# Reading a nanobody interface on limonene-1,2-epoxide hydrolase

The starting design is a 113-residue nanobody set against limonene-1,2-epoxide hydrolase from Sphingomonadaceae.

Target: MDNKAVVTAFIDAWNELDWTTIESLLAEDIAYQNMPWEPYHGREAVMESLKSLGVEESDWITHNQIGEGDLVINERTDRVRMNGVWKSVKLMGIFRLRDGLICEWREYFDPGELAHDIPPPEHAR

Starting nanobody: QVQLQESGGGLVQAGGSLRLSCAASGNGFGSGPNGWYRQAPGKEREFVAAIDKSGVALYADSVKGRFTISRDNAKNTVYLQMNSLKPEDTAVYYCASPLATYWGQGTQVTVSS

The predicted pose of the binder on its target:
């Protein structure tokens, strides 16, 4: 599977909150990091941290995606509902793949965007 | 249920210092970064600082070198040491859970010239 297609499938799984598919696309030794914070290491620890966010709805919008070799980079707006409130962050995601699995996932965003909630998206479920 | 309780605000002269505390319960003090935000009159709330469980800290440019964020994991408490205070630091300071999904009630900091 093309590395860009793997990352597209990962984003699509997030938009369905399909935890089984999300987990299946991660390498066992994945490193997940929201910059500049300390990374989570290992698929089990990453899945535990992601599930602990309490995401109720997800609307990740990919604006641009580029792939070269083992790297896929995308520009997104991630909108998520947690604790009954919608948040929106603009971010750059960097994914490194090995054997069709994500082994590195880094995200860069401005924590100032967390200062306010947004209204529900029009298609909010 | 998450609860965040700020304390330590008050009136201080420019150049002075204050230390804010935020006691967290429930999921308010998780492994993700906890933060401080502030809102000055007539302005939008803005990021001040955040610190993760391991002590990695991030600061807004306007407070770097003057403010220090720290955490006591055993007490589920985050601190903001504010030195060399300026009138521009006058604001309500809010403690925030990871991803700012929960907020404290805020504590007023007023810096007089």

Numbering runs sequentially along each chain, without an antibody scheme. Every structure here is predicted, and every outcome comes from comparing computed interfaces rather than from measurement.

The nanobody's P33 in CDR1 and A50, D52, V56 and L58 in CDR2 gather around the target's loop residue W37. Its framework meets the target's P111, L114, A115 and H116, while CDR3 reaches target L53, M82, N83 and K87. Each variant changes the nanobody and is compared with the incumbent, the best design so far.

## L99W/A100G

What does L99W/A100G do in CDR3? It is predicted to be neutral, so the starting design stays. The tryptophan keeps target L53 and trades M82 for N34 and F109. Glycine retains the backbone hydrogen bond to target K87 but gives up L114, so gains and losses may cancel.

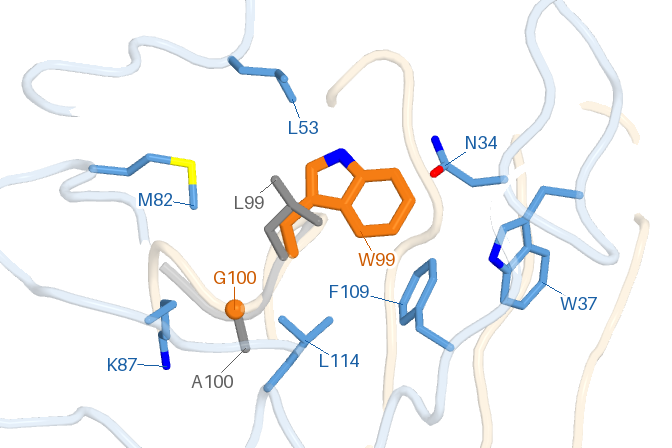
L99W/A100G near target N34, L53, K87 and F109, with old side chains gray, new ones orange and target residues blue. Dashes in these pictures mark polar contacts in a single prediction; the description keeps to bonds found in a majority of the models.

## L58T/T101V

How does L58T/T101V fare across CDR2 and CDR3? It ranks far lower. The shorter threonine keeps target P36 but loses W37 and P111, while position 101 loses its backbone hydrogen bond to target N83. Either loss could be responsible.

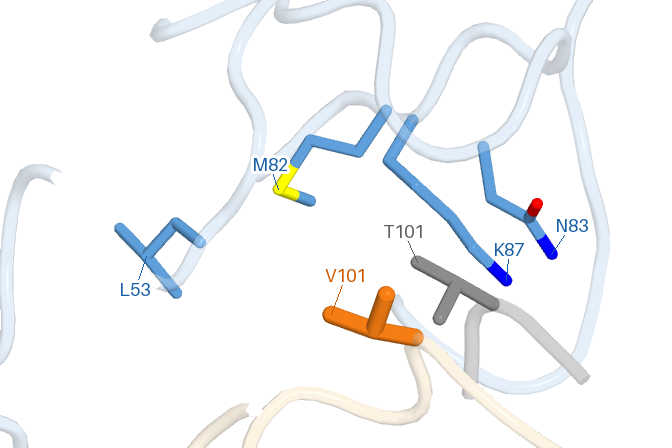
T101V near target M82 and N83.

## L99G/Y102H

Does L99G/Y102H matter in CDR3? The ranking hardly moves, and the incumbent stands. Glycine gives up leucine's packing against target L53 and M82. Histidine still touches target N83, without tyrosine's hydrogen bond. Neither original side chain seems essential here.

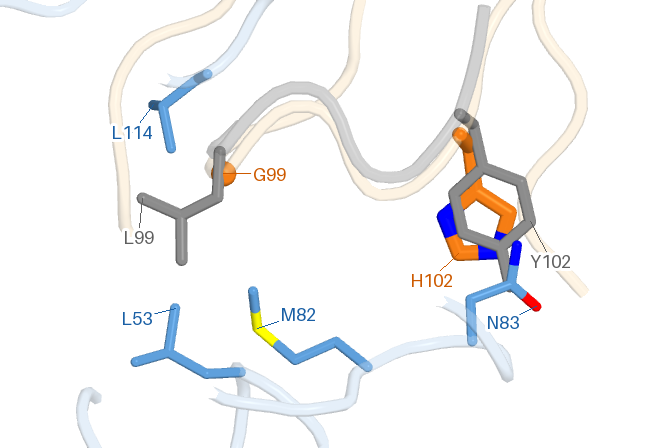
L99G/Y102H near target L53, M82 and N83.

## D52E/S54H

What follows from D52E/S54H in CDR2? The modelled interface deteriorates sharply. Both positions keep their packing, against target W37 and E38 respectively, but D52's hydrogen bond to the E38 backbone disappears. Glutamate may be too long for that geometry, though histidine could share the blame.

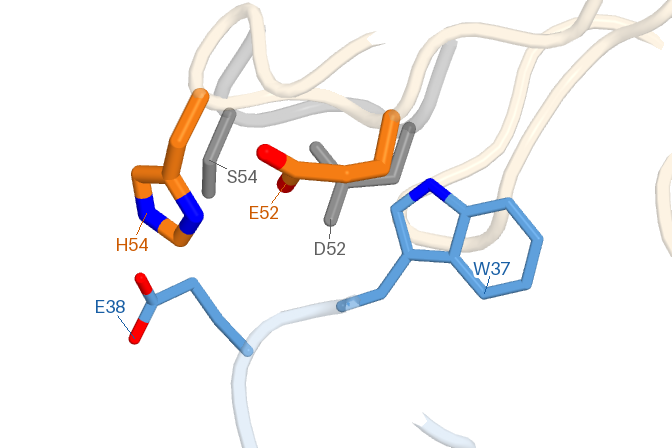
D52E/S54H beside target W37 and E38.

## S31G/D52L

And S31G/D52L, in CDR1 and CDR2? This variant is far less likely to bind, by the model, which cannot place it reliably. S31 only grazes target Y40, so the likelier cause is that leucine cannot make D52's hydrogen bond.

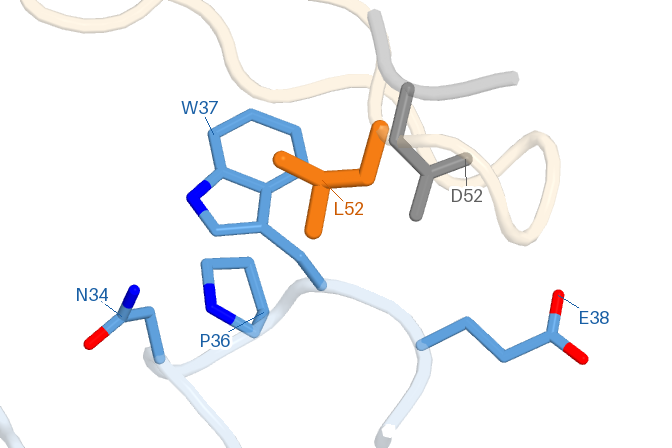
D52L near target W37 and E38, with the variant laid onto the earlier design's pose.

## S31N/P98N

What happens with S31N/P98N in CDR1 and CDR3? It ranks higher and becomes the incumbent. N31 settles against target Y40 with a backbone hydrogen bond, and nanobody G32 gains one to Y40 too. N98 hydrogen-bonds to target S52, where proline had no lasting contact. These polar gains seem to outweigh lost CDR3 contacts with target M82 and K87, though neither change is isolated.

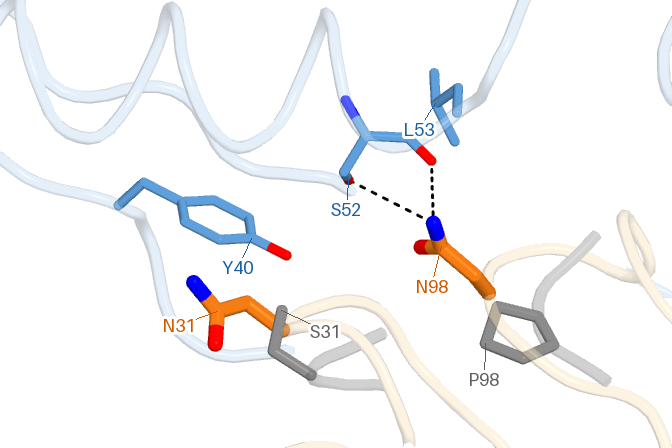
S31N/P98N near target Y40, S52 and L53.

## D52S/L58G/T101R

Where does D52S/L58G/T101R leave the design? It ranks far lower, with no dependable pose. Two CDR2 side chains that meet target W37 shrink, and CDR3 gains a bulky positive charge. Their effects cannot be separated.

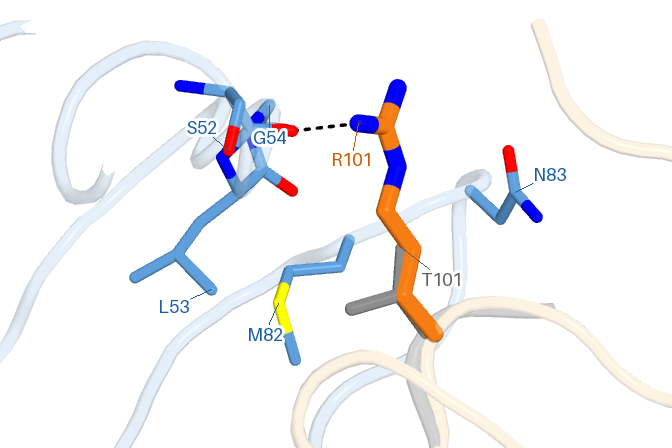
T101R near target L53, M82 and N83.

## G32Y

What does G32Y bring to CDR1? The modelled interface improves, and the change is kept. Glycine offered a backbone hydrogen bond to target Y40. Tyrosine instead lies against the target helix at S49 and L53 and hydrogen-bonds to the S49 backbone, while nanobody N31 gains target S49 and S52. A ring with a polar tip appears to suit this partly polar surface.

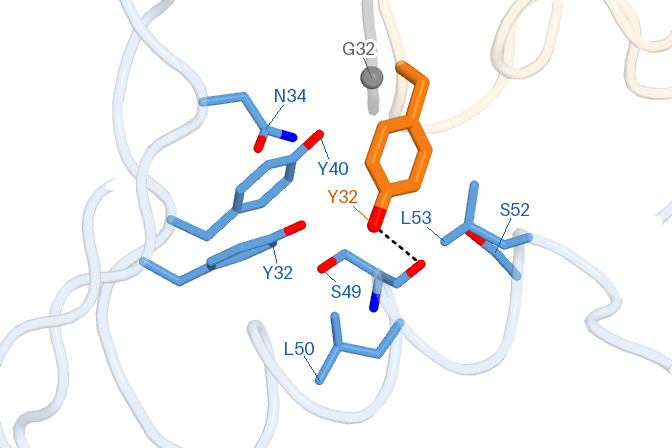
G32Y near target Y40, S49 and L53.

## K53R

Does K53R make a difference in CDR2? It is predicted to be neutral and is left behind. Lysine only brushes target Y40, whereas arginine rests against E38 and Y40 and hydrogen-bonds to the P39 backbone. Contacts lost by nanobody A50, V56 and W103 may offset this.

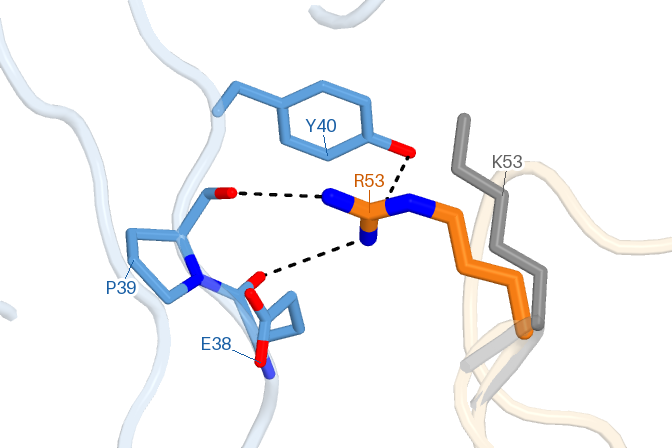
K53R beside target E38, P39 and Y40.

## S54T

What about S54T, next door? It ranks about level, so serine stays. Both small hydroxyl side chains lean on target E38, and the extra methyl group finds no new partner.

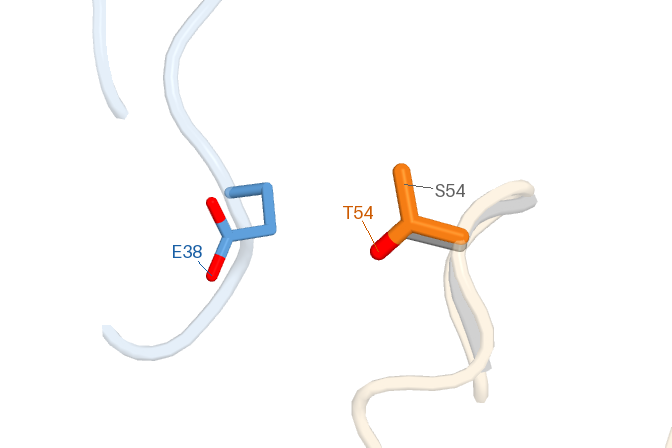
S54T beside target E38.

## D52N/V56L

How does CDR2 take D52N/V56L? The variant is predicted to bind much more weakly. Asparagine hydrogen-bonds to the backbone of target P36 instead of E38. Leucine loses valine's packing against target W37 and E38, along with the backbone hydrogen bond to W37. Even conservative changes, taken together, seem to upset this fit.

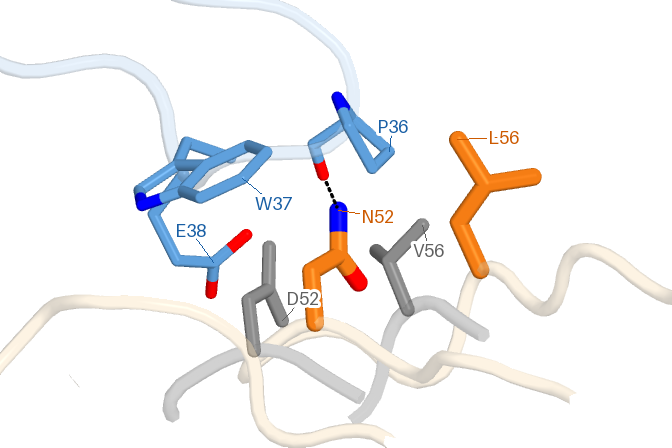
D52N/V56L near target P36, W37 and E38.

## P33L

What does P33L do in CDR1? The ranking is essentially unchanged, and proline remains. Leucine keeps target W37 and adds F109 and P111, but nanobody N31 loses target S49 and nanobody Y37 loses target L114. Extra hydrophobic contact brings no net gain here.

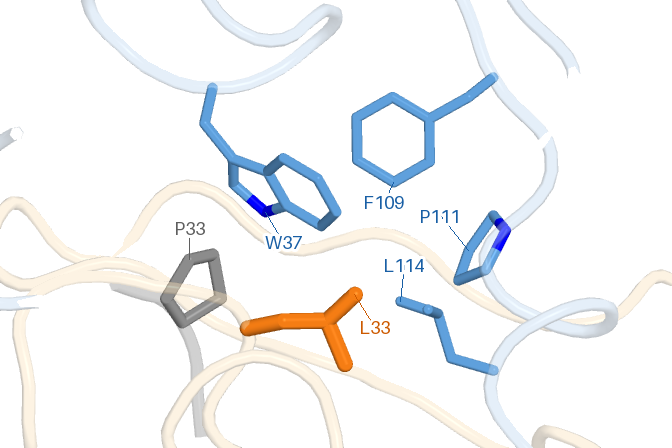
P33L near target W37, F109 and P111.

## A100M

How does A100M play out in CDR3? It is predicted to be strongly deleterious. Methionine still touches target L114, but the backbone hydrogen bond to target K87 goes, as does nanobody N98's bond to target L53. The longer side chain probably displaces the loop.

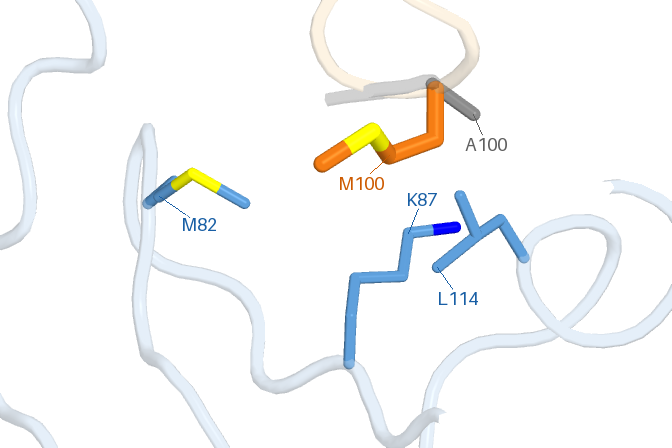
A100M near target M82, K87 and L114.

## T101A

And T101A, one position along? It ranks about the same and is not adopted. Alanine loses target V85 and K87 but keeps M82 and the backbone hydrogen bond to N83, suggesting that threonine's side chain is dispensable.

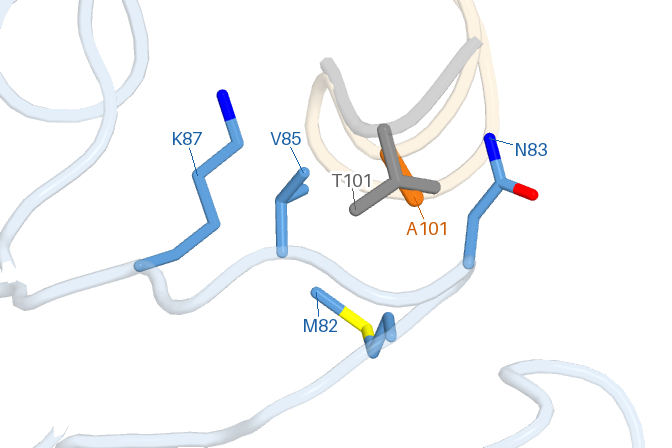
T101A near target M82, N83, V85 and K87.

## A100D

What comes of A100D in CDR3? By the model, binding becomes far less likely, and no reliable pose emerges. Aspartate might seem a partner for target K87, but alanine's bond there uses the backbone, while its methyl group touches target L114. A larger, charged group probably fits that spot poorly.

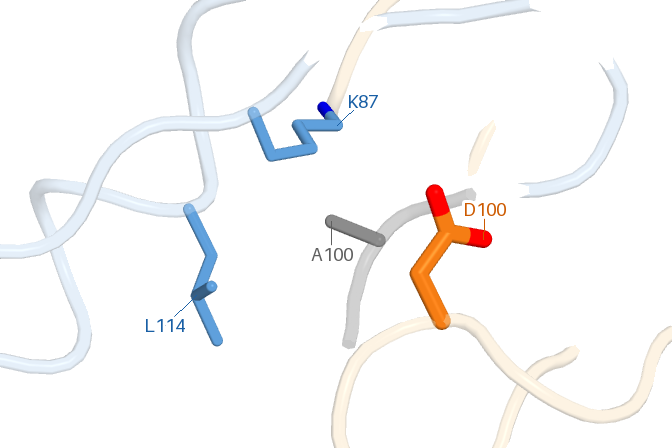
A100D near target K87 and L114.

## N31K/L58M/L99D

What does N31K/L58M/L99D do across the three CDRs? The modelled interface deteriorates greatly. Lysine bonds to the backbone of target L53 but abandons Y40, S49 and S52, and nanobody Y32 loses the helix. Methionine loses target W37, and aspartate keeps only M82 of leucine's partners. No single culprit stands out.

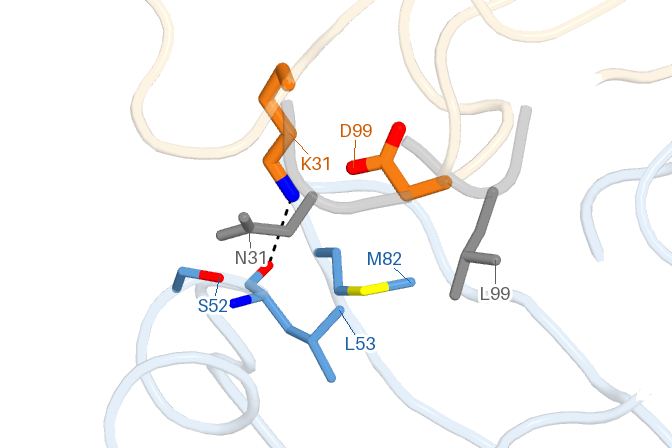
N31K/L99D near target S52, L53 and M82, with the old binder laid onto the new pose.

## N34P/L99W/A100G

How does N34P/L99W/A100G fare in CDR1 and CDR3? It is predicted to bind more tightly and becomes the incumbent. W99 trades target L53 and M82 for N34, W37 and F109, keeping L114, while G100 preserves the backbone bond to target K87. Nanobody position 34 has no lasting target contact before or after, though proline may stiffen CDR1. L99W/A100G was neutral in the starting design, so the gain could depend on the proline, the changes kept since, or both.

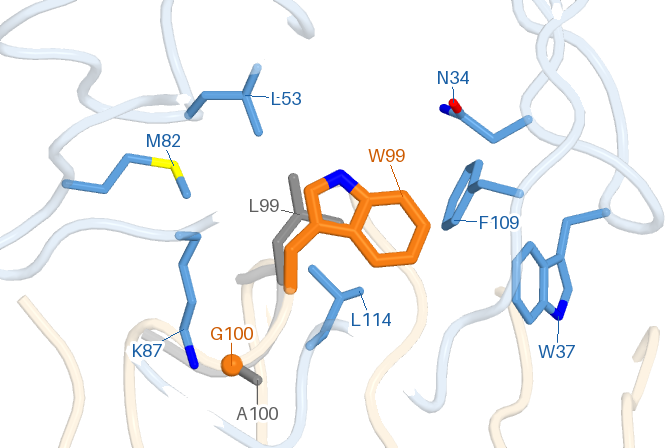
L99W/A100G near target N34, W37, K87, F109 and L114.

## A57Y/Y102L

What is the effect of A57Y/Y102L in CDR2 and CDR3? It ranks lower and is set aside. Like alanine, Y57 only skims target W37, while L102 loses tyrosine's contact with target N83. CDR1 contacts also shift, with nanobody Y32 leaving target S49, so the cause remains uncertain.

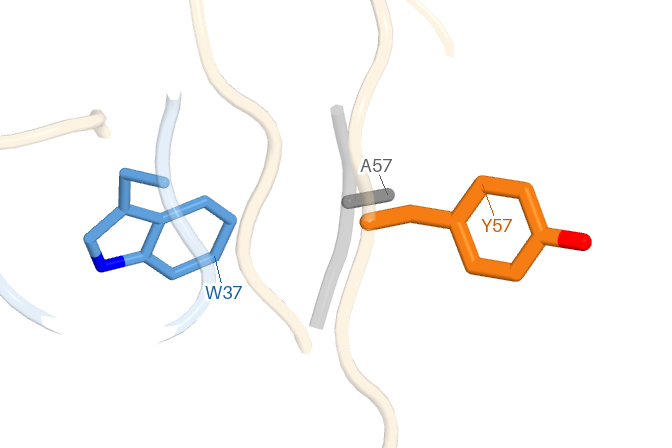
A57Y beside target W37.

## What this target wants

The best design carries S31N/G32Y/N34P/P98N/L99W/A100G. It ranks far higher than the start, and its interface is predicted with confidence.

Final nanobody: QVQLQESGGGLVQAGGSLRLSCAASGNGFGNYPPGWYRQAPGKEREFVAAIDKSGVALYADSVKGRFTISRDNAKNTVYLQMNSLKPEDTAVYYCASNWGTYWGQGTQVTVSS

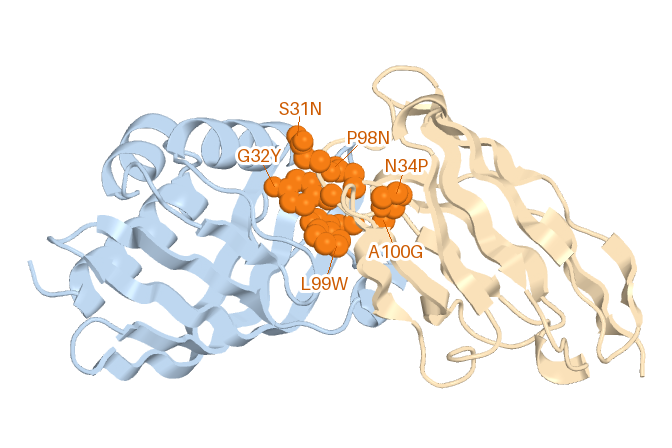
The final complex, with the target pale blue, the binder pale orange and side chains that differ from the start as orange spheres.

The predictions favor surrounding target W37 with the nanobody's nonpolar P33, A50, V56, L58 and W99, with D52 hydrogen-bonding to the target's E38 backbone. Every variant replacing D52 or L58 ranks far lower, although each also carries other changes.

At target Y40 and the helix from E48 to L53, they favor hydrogen-bonding side chains: asparagine at nanobody positions 31 and 98, and tyrosine at 32, the one improvement traced to a single change. Position 100 is best kept as small as alanine or glycine, with its backbone bonded to target K87. Framework Y37, E44, R45, F47 and W103 cover the target's P111, A115 and H116, but their preferences are untested.

Nanobody positions 33, 53, 54 and 101 each tolerate a substitution without gain. The predictions argue against bulk or negative charge at position 100, and against loosening CDR2's fit around target W37 and E38.